Client: The target is a DUF3168 domain-containing protein from Alphaproteobacteria.

Target sequence: MTNAQWELQKAVYQTLSADAAIKAAVGDPARIFDDPPPDALFPYLTLGEARASDWKGVEGGLEHDLRLYVFSRYAGRREVKRILSAVYDALHEAALTLSGHDLINIRFVFADAFRRTDGETYQGVARFRAVTMAQ

Starting minibinder: SLLHKLILKAGIAKIKLLVAMMKKGELTREQVYKVFGEIAESMAEKGLSKSQIKEFINEFKRLV

Co-folded model of the target and the binder:
């Protein structure tokens, strides 16, 4: 994992953890995990896969594909969709501060919500594209 | 190139205007950062150098 990926993950985590709508939905302190414990209380967020690739040949520039997941035991998709909406509002076009890097942009790409095979858990995914340049 | 220098100059002029409008309450911070990112993406697409794009970014940071 590059330093830019690490700093971006930290900035995303810090932004979501401090966000009022996120805390209202996933608790205070916010239930946001890299690797959720087996007994995690619902609902919660996880920091999913993050991939980085070259940005247009610009030295020190990286393009990031970020995925966040939502897990809910509410009967139906309403809770997952509410949390996905809060994630969108917190991150889309956000001005995040990364140590040693400048954020060019972070933009929502895609979200979806579905019921898991256990029949009890609803899962959401939110995908973002971000661009960073090393300072 | 002369074209790249003009693109950089124009981009800086635009963010100066947008930040002034933001400080007057005429634009939101989100709106200004959106356009900042669009200009930076366009500069990279048009082949401006690392140093030119960093100059643009640093000027934006100085203004906000």
């Amino acid at each position: 994992m590059t330093n830019a990926q690490w700093e971006l993950q930290k900035a995303v985590y810090q932004t979501l953890s401090a966000d009022a709508a996120i805390k209202a939905a996933v608790g205070d302190p916010a239930r946001i995990f890299d690797d959720p414990p087996p007994d995690a209380l619902f609902p919660y967020l996880t920091l999913g896969e993050a991939r980085a690739s070259d940005w247009k040949g610009v030295e020190g520039g990286l393009e990031h594909d970020l995925r966040l997941y939502v897990f809910s035991r509410y009967a139906g998709r309403r809770e997952v969709k509410r949390i996905l909406s809060a994630v969108y509002d917190a991150l889309h076009e956000a001005a995040l501060t990364l140590s040693g890097h400048d954020l060019i942009n972070i933009r929502f790409v895609f979200a979806d919500a579905f019921r898991r095979t256990d029949g009890e858990t609803y899962q959401g995914v939110a995908r973002f594209r971000a661009v960073t340049m090393a300072q | 190139s002369l074209l790249h220098k003009l693109i950089l100059k124009a981009g800086i002029a635009k963010i100066k205007l947008l930040v002034a409008m933001m400080k007057k309450g005429e634009l939101t911070r989100e709106q200004v950062y959106k356009v900042f990112g669009e200009i930076a993406e366009s500069m990279a697409e048009k082949g401006l150098s690392k140093s030119q794009i960093k100059e643009f970014i640093n000027e934006f940071k100085r203004l906000v």

Consultant: Every structure and binding effect discussed here is computed rather than measured.

Client: What comes of giving the binder tyrosine in place of Phe36 and proline in place of Lys50?

Consultant: Predicted binding is about unchanged, so the start remains our baseline. In helix 2, tyrosine rests against target Ile104 as phenylalanine does. In helix 3, proline gives up a salt bridge to target Glu59 but touches it and neighbouring Val58.

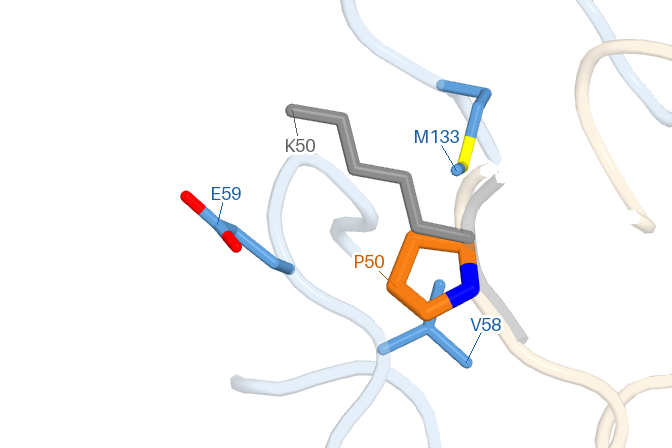
Proline in place of Lys50 near target Val58, Glu59 and Met133, with the old side chain gray, the new orange and the target's residues blue. Each close-up shows one of several predicted models, with close polar atoms joined by dashes; the discussion ignores those that don't recur across predictions.

Client: And leucine in place of Phe36, with glutamate in place of Lys50?

Consultant: This pair scores below the baseline. Leucine loses hold of target Ile104, while glutamate puts a negative charge beside target Glu59. Either lost packing or repulsion could be responsible.

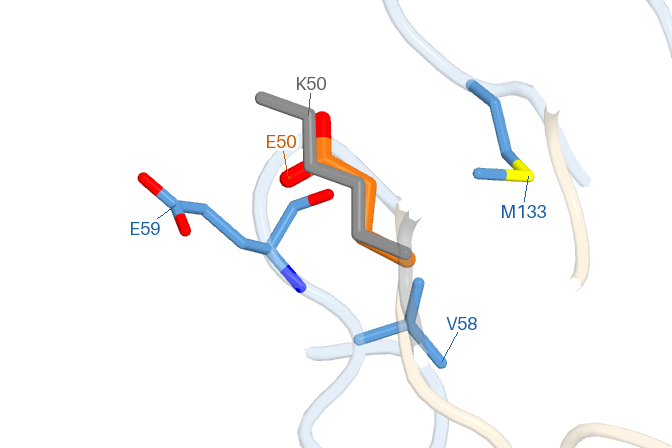
Glutamate in place of Lys50, near target Val58, Glu59 and Met133.

Client: What about isoleucine in place of Glu41 and serine in place of Lys50?

Consultant: Predicted affinity stays about level, and the baseline stands. Isoleucine, in helix 2, trades polar bonds to target Trp55, Asn105 and Arg129 for packing against Ile104. Serine replaces the salt bridge to target Glu59 with a hydrogen bond to its backbone. Gains and losses may cancel.

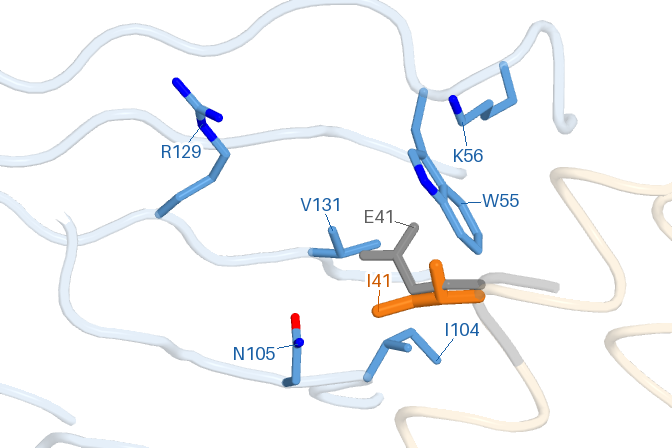
Isoleucine in place of Glu41, with target Trp55, Ile104, Asn105 and Arg129.

Client: Suppose isoleucine in place of Glu41 comes with valine in place of Tyr33, tyrosine in place of Lys34 and leucine in place of Ala40?

Consultant: Predicted binding is greatly reduced. Leu40 and Ile41 both reach target Ile104, but the binder shifts: position 33 moves from target Ala95 to Asp102, and Tyr34 only grazes target Glu93. No single substitution in helix 2 can be blamed.

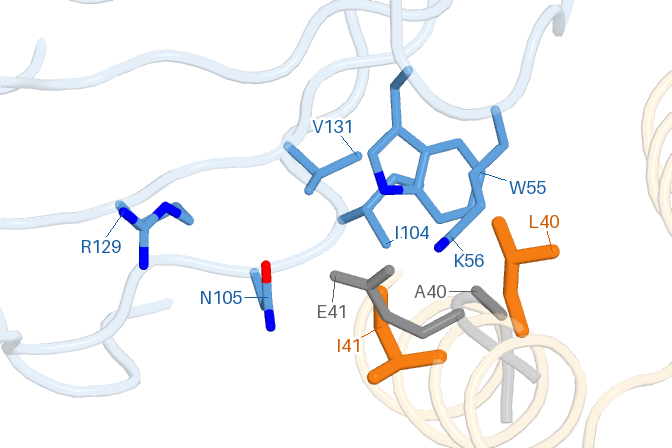
Isoleucine in place of Glu41 and leucine in place of Ala40, near target Trp55, Ile104 and Asn105.

Client: How does lysine in place of Glu30 fare alone?

Consultant: It is predicted to improve binding and enters the baseline. This helix 2 position still lies against target Glu93 and now hydrogen-bonds to the backbone of target His92. Lysine can donate that bond, and its positive charge probably suits the acidic neighbour better.

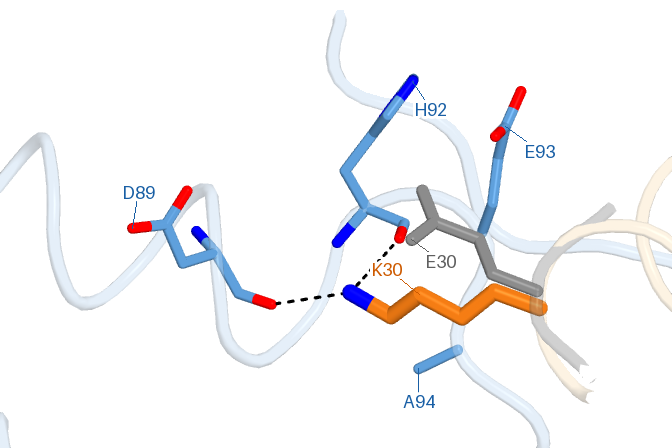
Lysine in place of Glu30, with target Asp89, His92 and Glu93.

Client: What follows from aspartate in place of Gly37 and arginine in place of Lys61?

Consultant: Predicted affinity is much lower. Arginine, in helix 3, keeps the salt bridge to target Asp102 but loses the packing there. Aspartate presses against target Asn105, which glycine only brushes, and binder Glu41 loses its hydrogen bond to target Trp55. Crowding at position 37 is one possible cause.

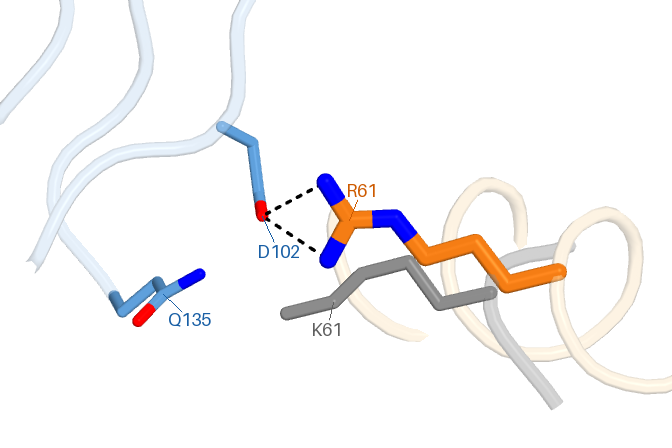
Arginine in place of Lys61, near target Asp102 and Gln135.

Client: And aspartate in place of Glu41, with leucine in place of Lys54?

Consultant: The step is predicted to impair binding. The shorter acid still bonds to target Trp55 and pairs with Lys56, but no longer reaches Asn105 or Arg129. Leucine, in helix 3, retains target Met133 while losing the packing and backbone hydrogen bond at Gln135. Both remove polar links that may matter.

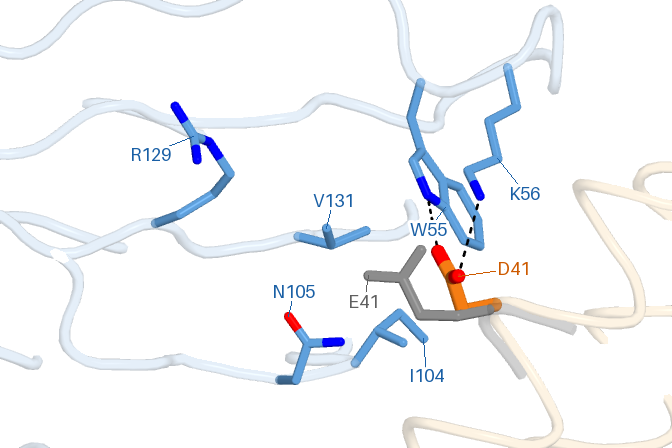
Aspartate in place of Glu41, with target Trp55, Lys56, Asn105 and Arg129.

Client: What does threonine in place of Lys61 do?

Consultant: It scores far below the baseline. A hydrogen bond to target Asp102 replaces lysine's salt bridge and packing. Since this substitution stands alone, it suggests that a long, positive side chain matters here.

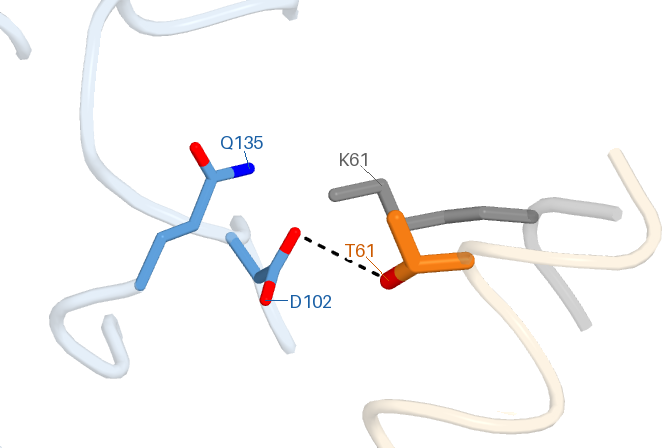
Threonine in place of Lys61, near target Asp102 and Gln135.

Client: Consider methionine in place of Gly37, glutamine in place of Glu41, valine in place of Ile53 and serine in place of Lys54.

Consultant: Predicted binding falls sharply. No reliable bound arrangement emerges, so new contacts cannot explain it. The step removes the charge that pairs with target Arg129 and shortens two helix 3 side chains covering target Met133, any of which might contribute.

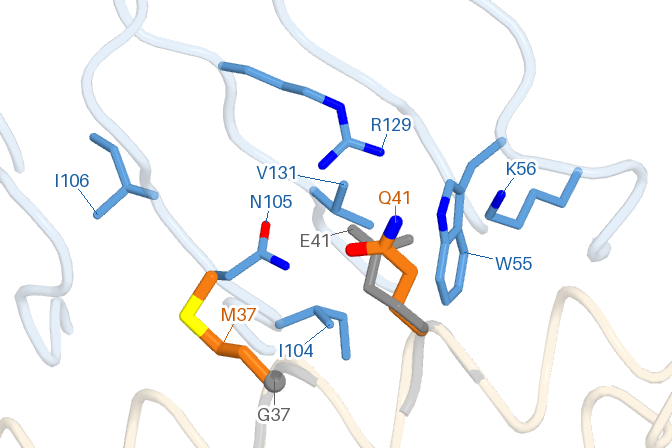
Glutamine in place of Glu41 and methionine in place of Gly37, overlaid on the baseline's pose near target Trp55, Ile104, Asn105 and Arg129.

Client: How about isoleucine in place of Phe36, methionine in place of Ala40, serine in place of Lys50 and leucine in place of Lys61?

Consultant: Together they are predicted to diminish binding greatly, and the binder's placement is uncertain. The lysines that pair with target Glu59 and Asp102 are both gone. Lys61 is a suspect, given the threonine result, but this step cannot isolate it.

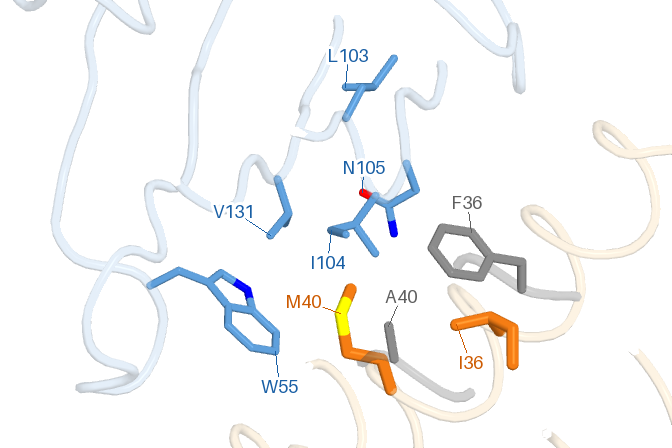
Methionine in place of Ala40 and isoleucine in place of Phe36, with target Trp55, Leu103 and Ile104.

Client: What of leucine in place of Tyr33 and aspartate in place of Glu38?

Consultant: Predicted affinity is higher, and both join the baseline. Leucine preserves the contact with target Ala95. In helix 2, Glu38 has no lasting partner, whereas aspartate forms a salt bridge with target Arg107, which also gains a hydrogen bond to the backbone of binder Lys34. The shorter acid may position that arginine better, though leucine could share the credit.

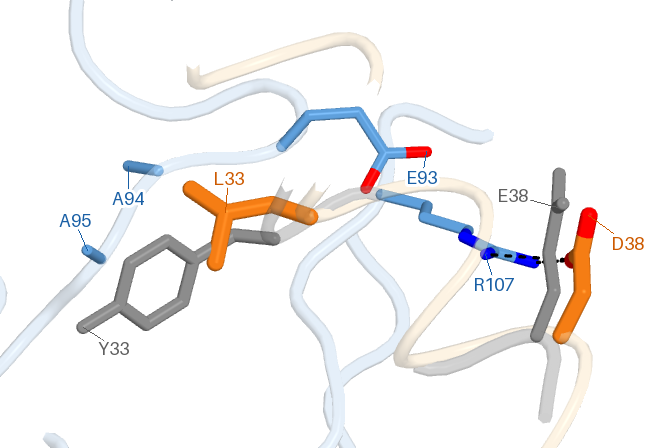
Leucine in place of Tyr33 and aspartate in place of Glu38, near target Glu93, Ala95 and Arg107.

Client: And glutamate in place of Ala40, with leucine in place of Lys50?

Consultant: That scores far below the baseline, with no dependable model of the complex. Alanine sits against target Ile104, so a larger, charged group may fit poorly there. Leucine also cannot form the salt bridge to target Glu59.

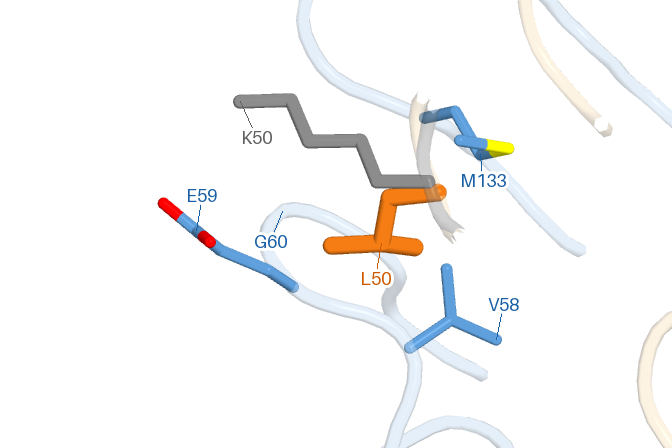
Leucine in place of Lys50, overlaid on the baseline's pose near target Val58, Glu59 and Met133.

Client: What happens with just arginine in place of Glu41?

Consultant: Predicted affinity is far lower, and the binder cannot be placed with confidence. In the baseline, glutamate pairs with target Lys56 and Arg129 and hydrogen-bonds to Trp55 and Asn105. A bulky positive residue would plausibly be repelled there.

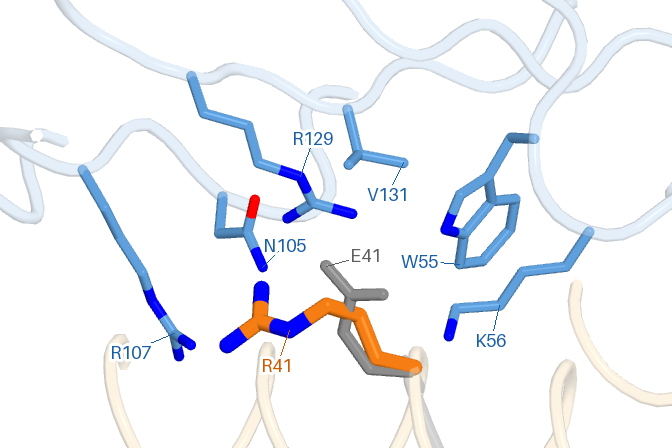
Arginine in place of Glu41, overlaid on the baseline's pose with target Trp55, Lys56, Asn105 and Arg129.

Client: Take arginine in place of Lys30, leucine in place of Phe36, aspartate in place of Ala44 and glutamine in place of Lys54.

Consultant: This is predicted to impair binding severely. The binder docks differently: Arg30 meets target Ala95 instead of bonding to the backbone at Asp89 and His92, and position 36 moves from target Ile104 to Met133. Asp44, in helix 2, pairs with target Lys56, and Gln54 bonds to the backbone of target Glu59, but these apparently fail to compensate.

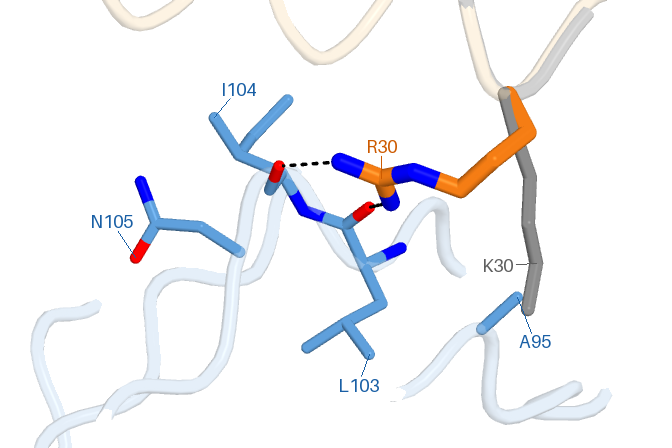
Arginine in place of Lys30, with the old binder overlaid on the new pose near target Ala95, Leu103 and Ile104.

Client: What about isoleucine in place of Leu33, glutamine in place of both Ala44 and Lys50, and histidine in place of Ile53?

Consultant: Predicted binding is much reduced. In another altered pose, Ile33 leaves target Ala95 for Asp102 and Ile104, and the other new residues gather around target Lys56. Losing Ile53's nonpolar fit against target Val58 and Met133 may be part of the cost.

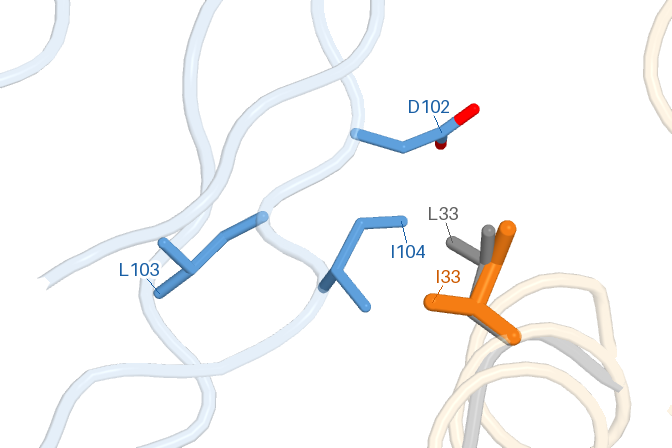
Isoleucine in place of Leu33, with the old binder overlaid on the new pose near target Asp102, Leu103 and Ile104.

Client: And aspartate in place of Ser1, with lysine in place of Glu26?

Consultant: The pair scores about level with the baseline and is not kept. Both positions lie in loops and make no persistent target contact before or after, which probably explains the indifference.

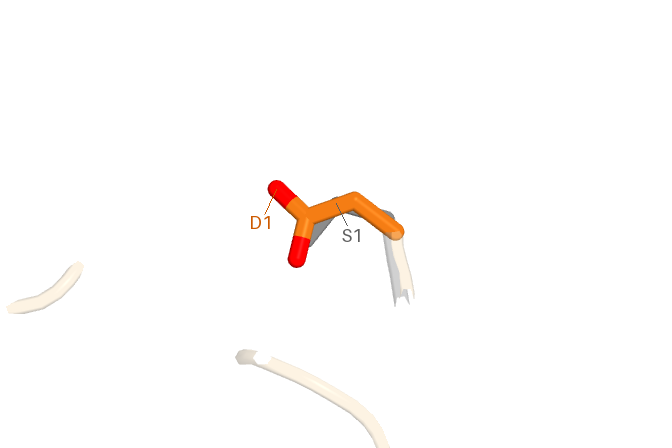
Aspartate in place of Ser1, with no target residue near enough to draw.

Client: What comes of arginine in place of Lys16, methionine in place of Leu33, threonine in place of Lys50 and valine in place of Ile57?

Consultant: They are predicted to boost binding, and all are kept. Threonine exchanges the salt bridge to target Glu59 for a hydrogen bond to its backbone and also nestles against Val58. Methionine stays on target Ala95, valine in helix 3 keeps target Asp102 but loses Ile104, and Arg16 in helix 1 has no stable target partner. Threonine's fit is a plausible contributor, though nothing isolates it.

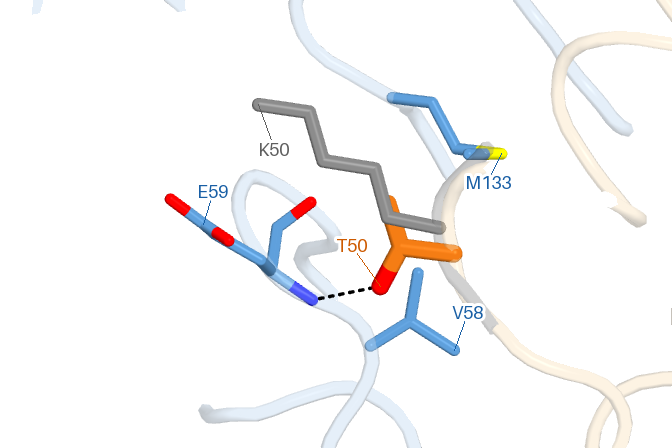
Threonine in place of Lys50, near target Val58, Glu59 and Met133.

Client: Which design ranks highest overall?

Consultant: That last variant, whose predicted affinity is far higher than the start's: SLLHKLILKAGIAKIRLLVAMMKKGELTRKQVMKVFGDIAESMAEKGLSTSQIKEFVNEFKRLV

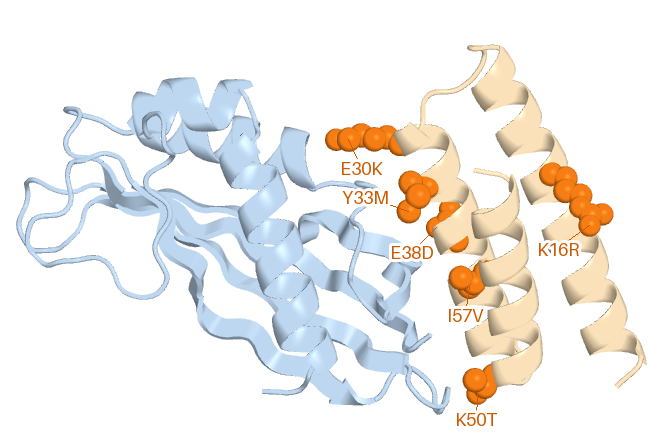
The whole final complex, with the target pale blue, the binder pale orange and side chains that differ from the start as orange spheres.

Client: So what does this target want from a binder?

Consultant: The predictions favor matched charges and modest nonpolar packing along helices 2 and 3. Single substitutions give the firmest evidence: lysine at 30 beside target His92 and Glu93, lysine at 61 against target Asp102, and glutamate over arginine at 41 near target Arg129. Isoleucine at 41 is tolerated in one pairing, so that acid is not indispensable.

From combined steps, they favor aspartate at 38 for target Arg107, leucine or methionine at 33 on target Ala95, and threonine at 50 against target Val58 and Glu59, where a salt bridge appears optional. The best design also has Phe36 on target Ile104, Ile53 and Lys54 on target Met133, and small residues at 37, 40 and 44.

The predictions argue against a positive charge at 41 or a short, neutral residue at 61. More tentatively, they disfavor an acid at 50 and larger side chains at 37, 40 or 44, which appear only alongside other substitutions.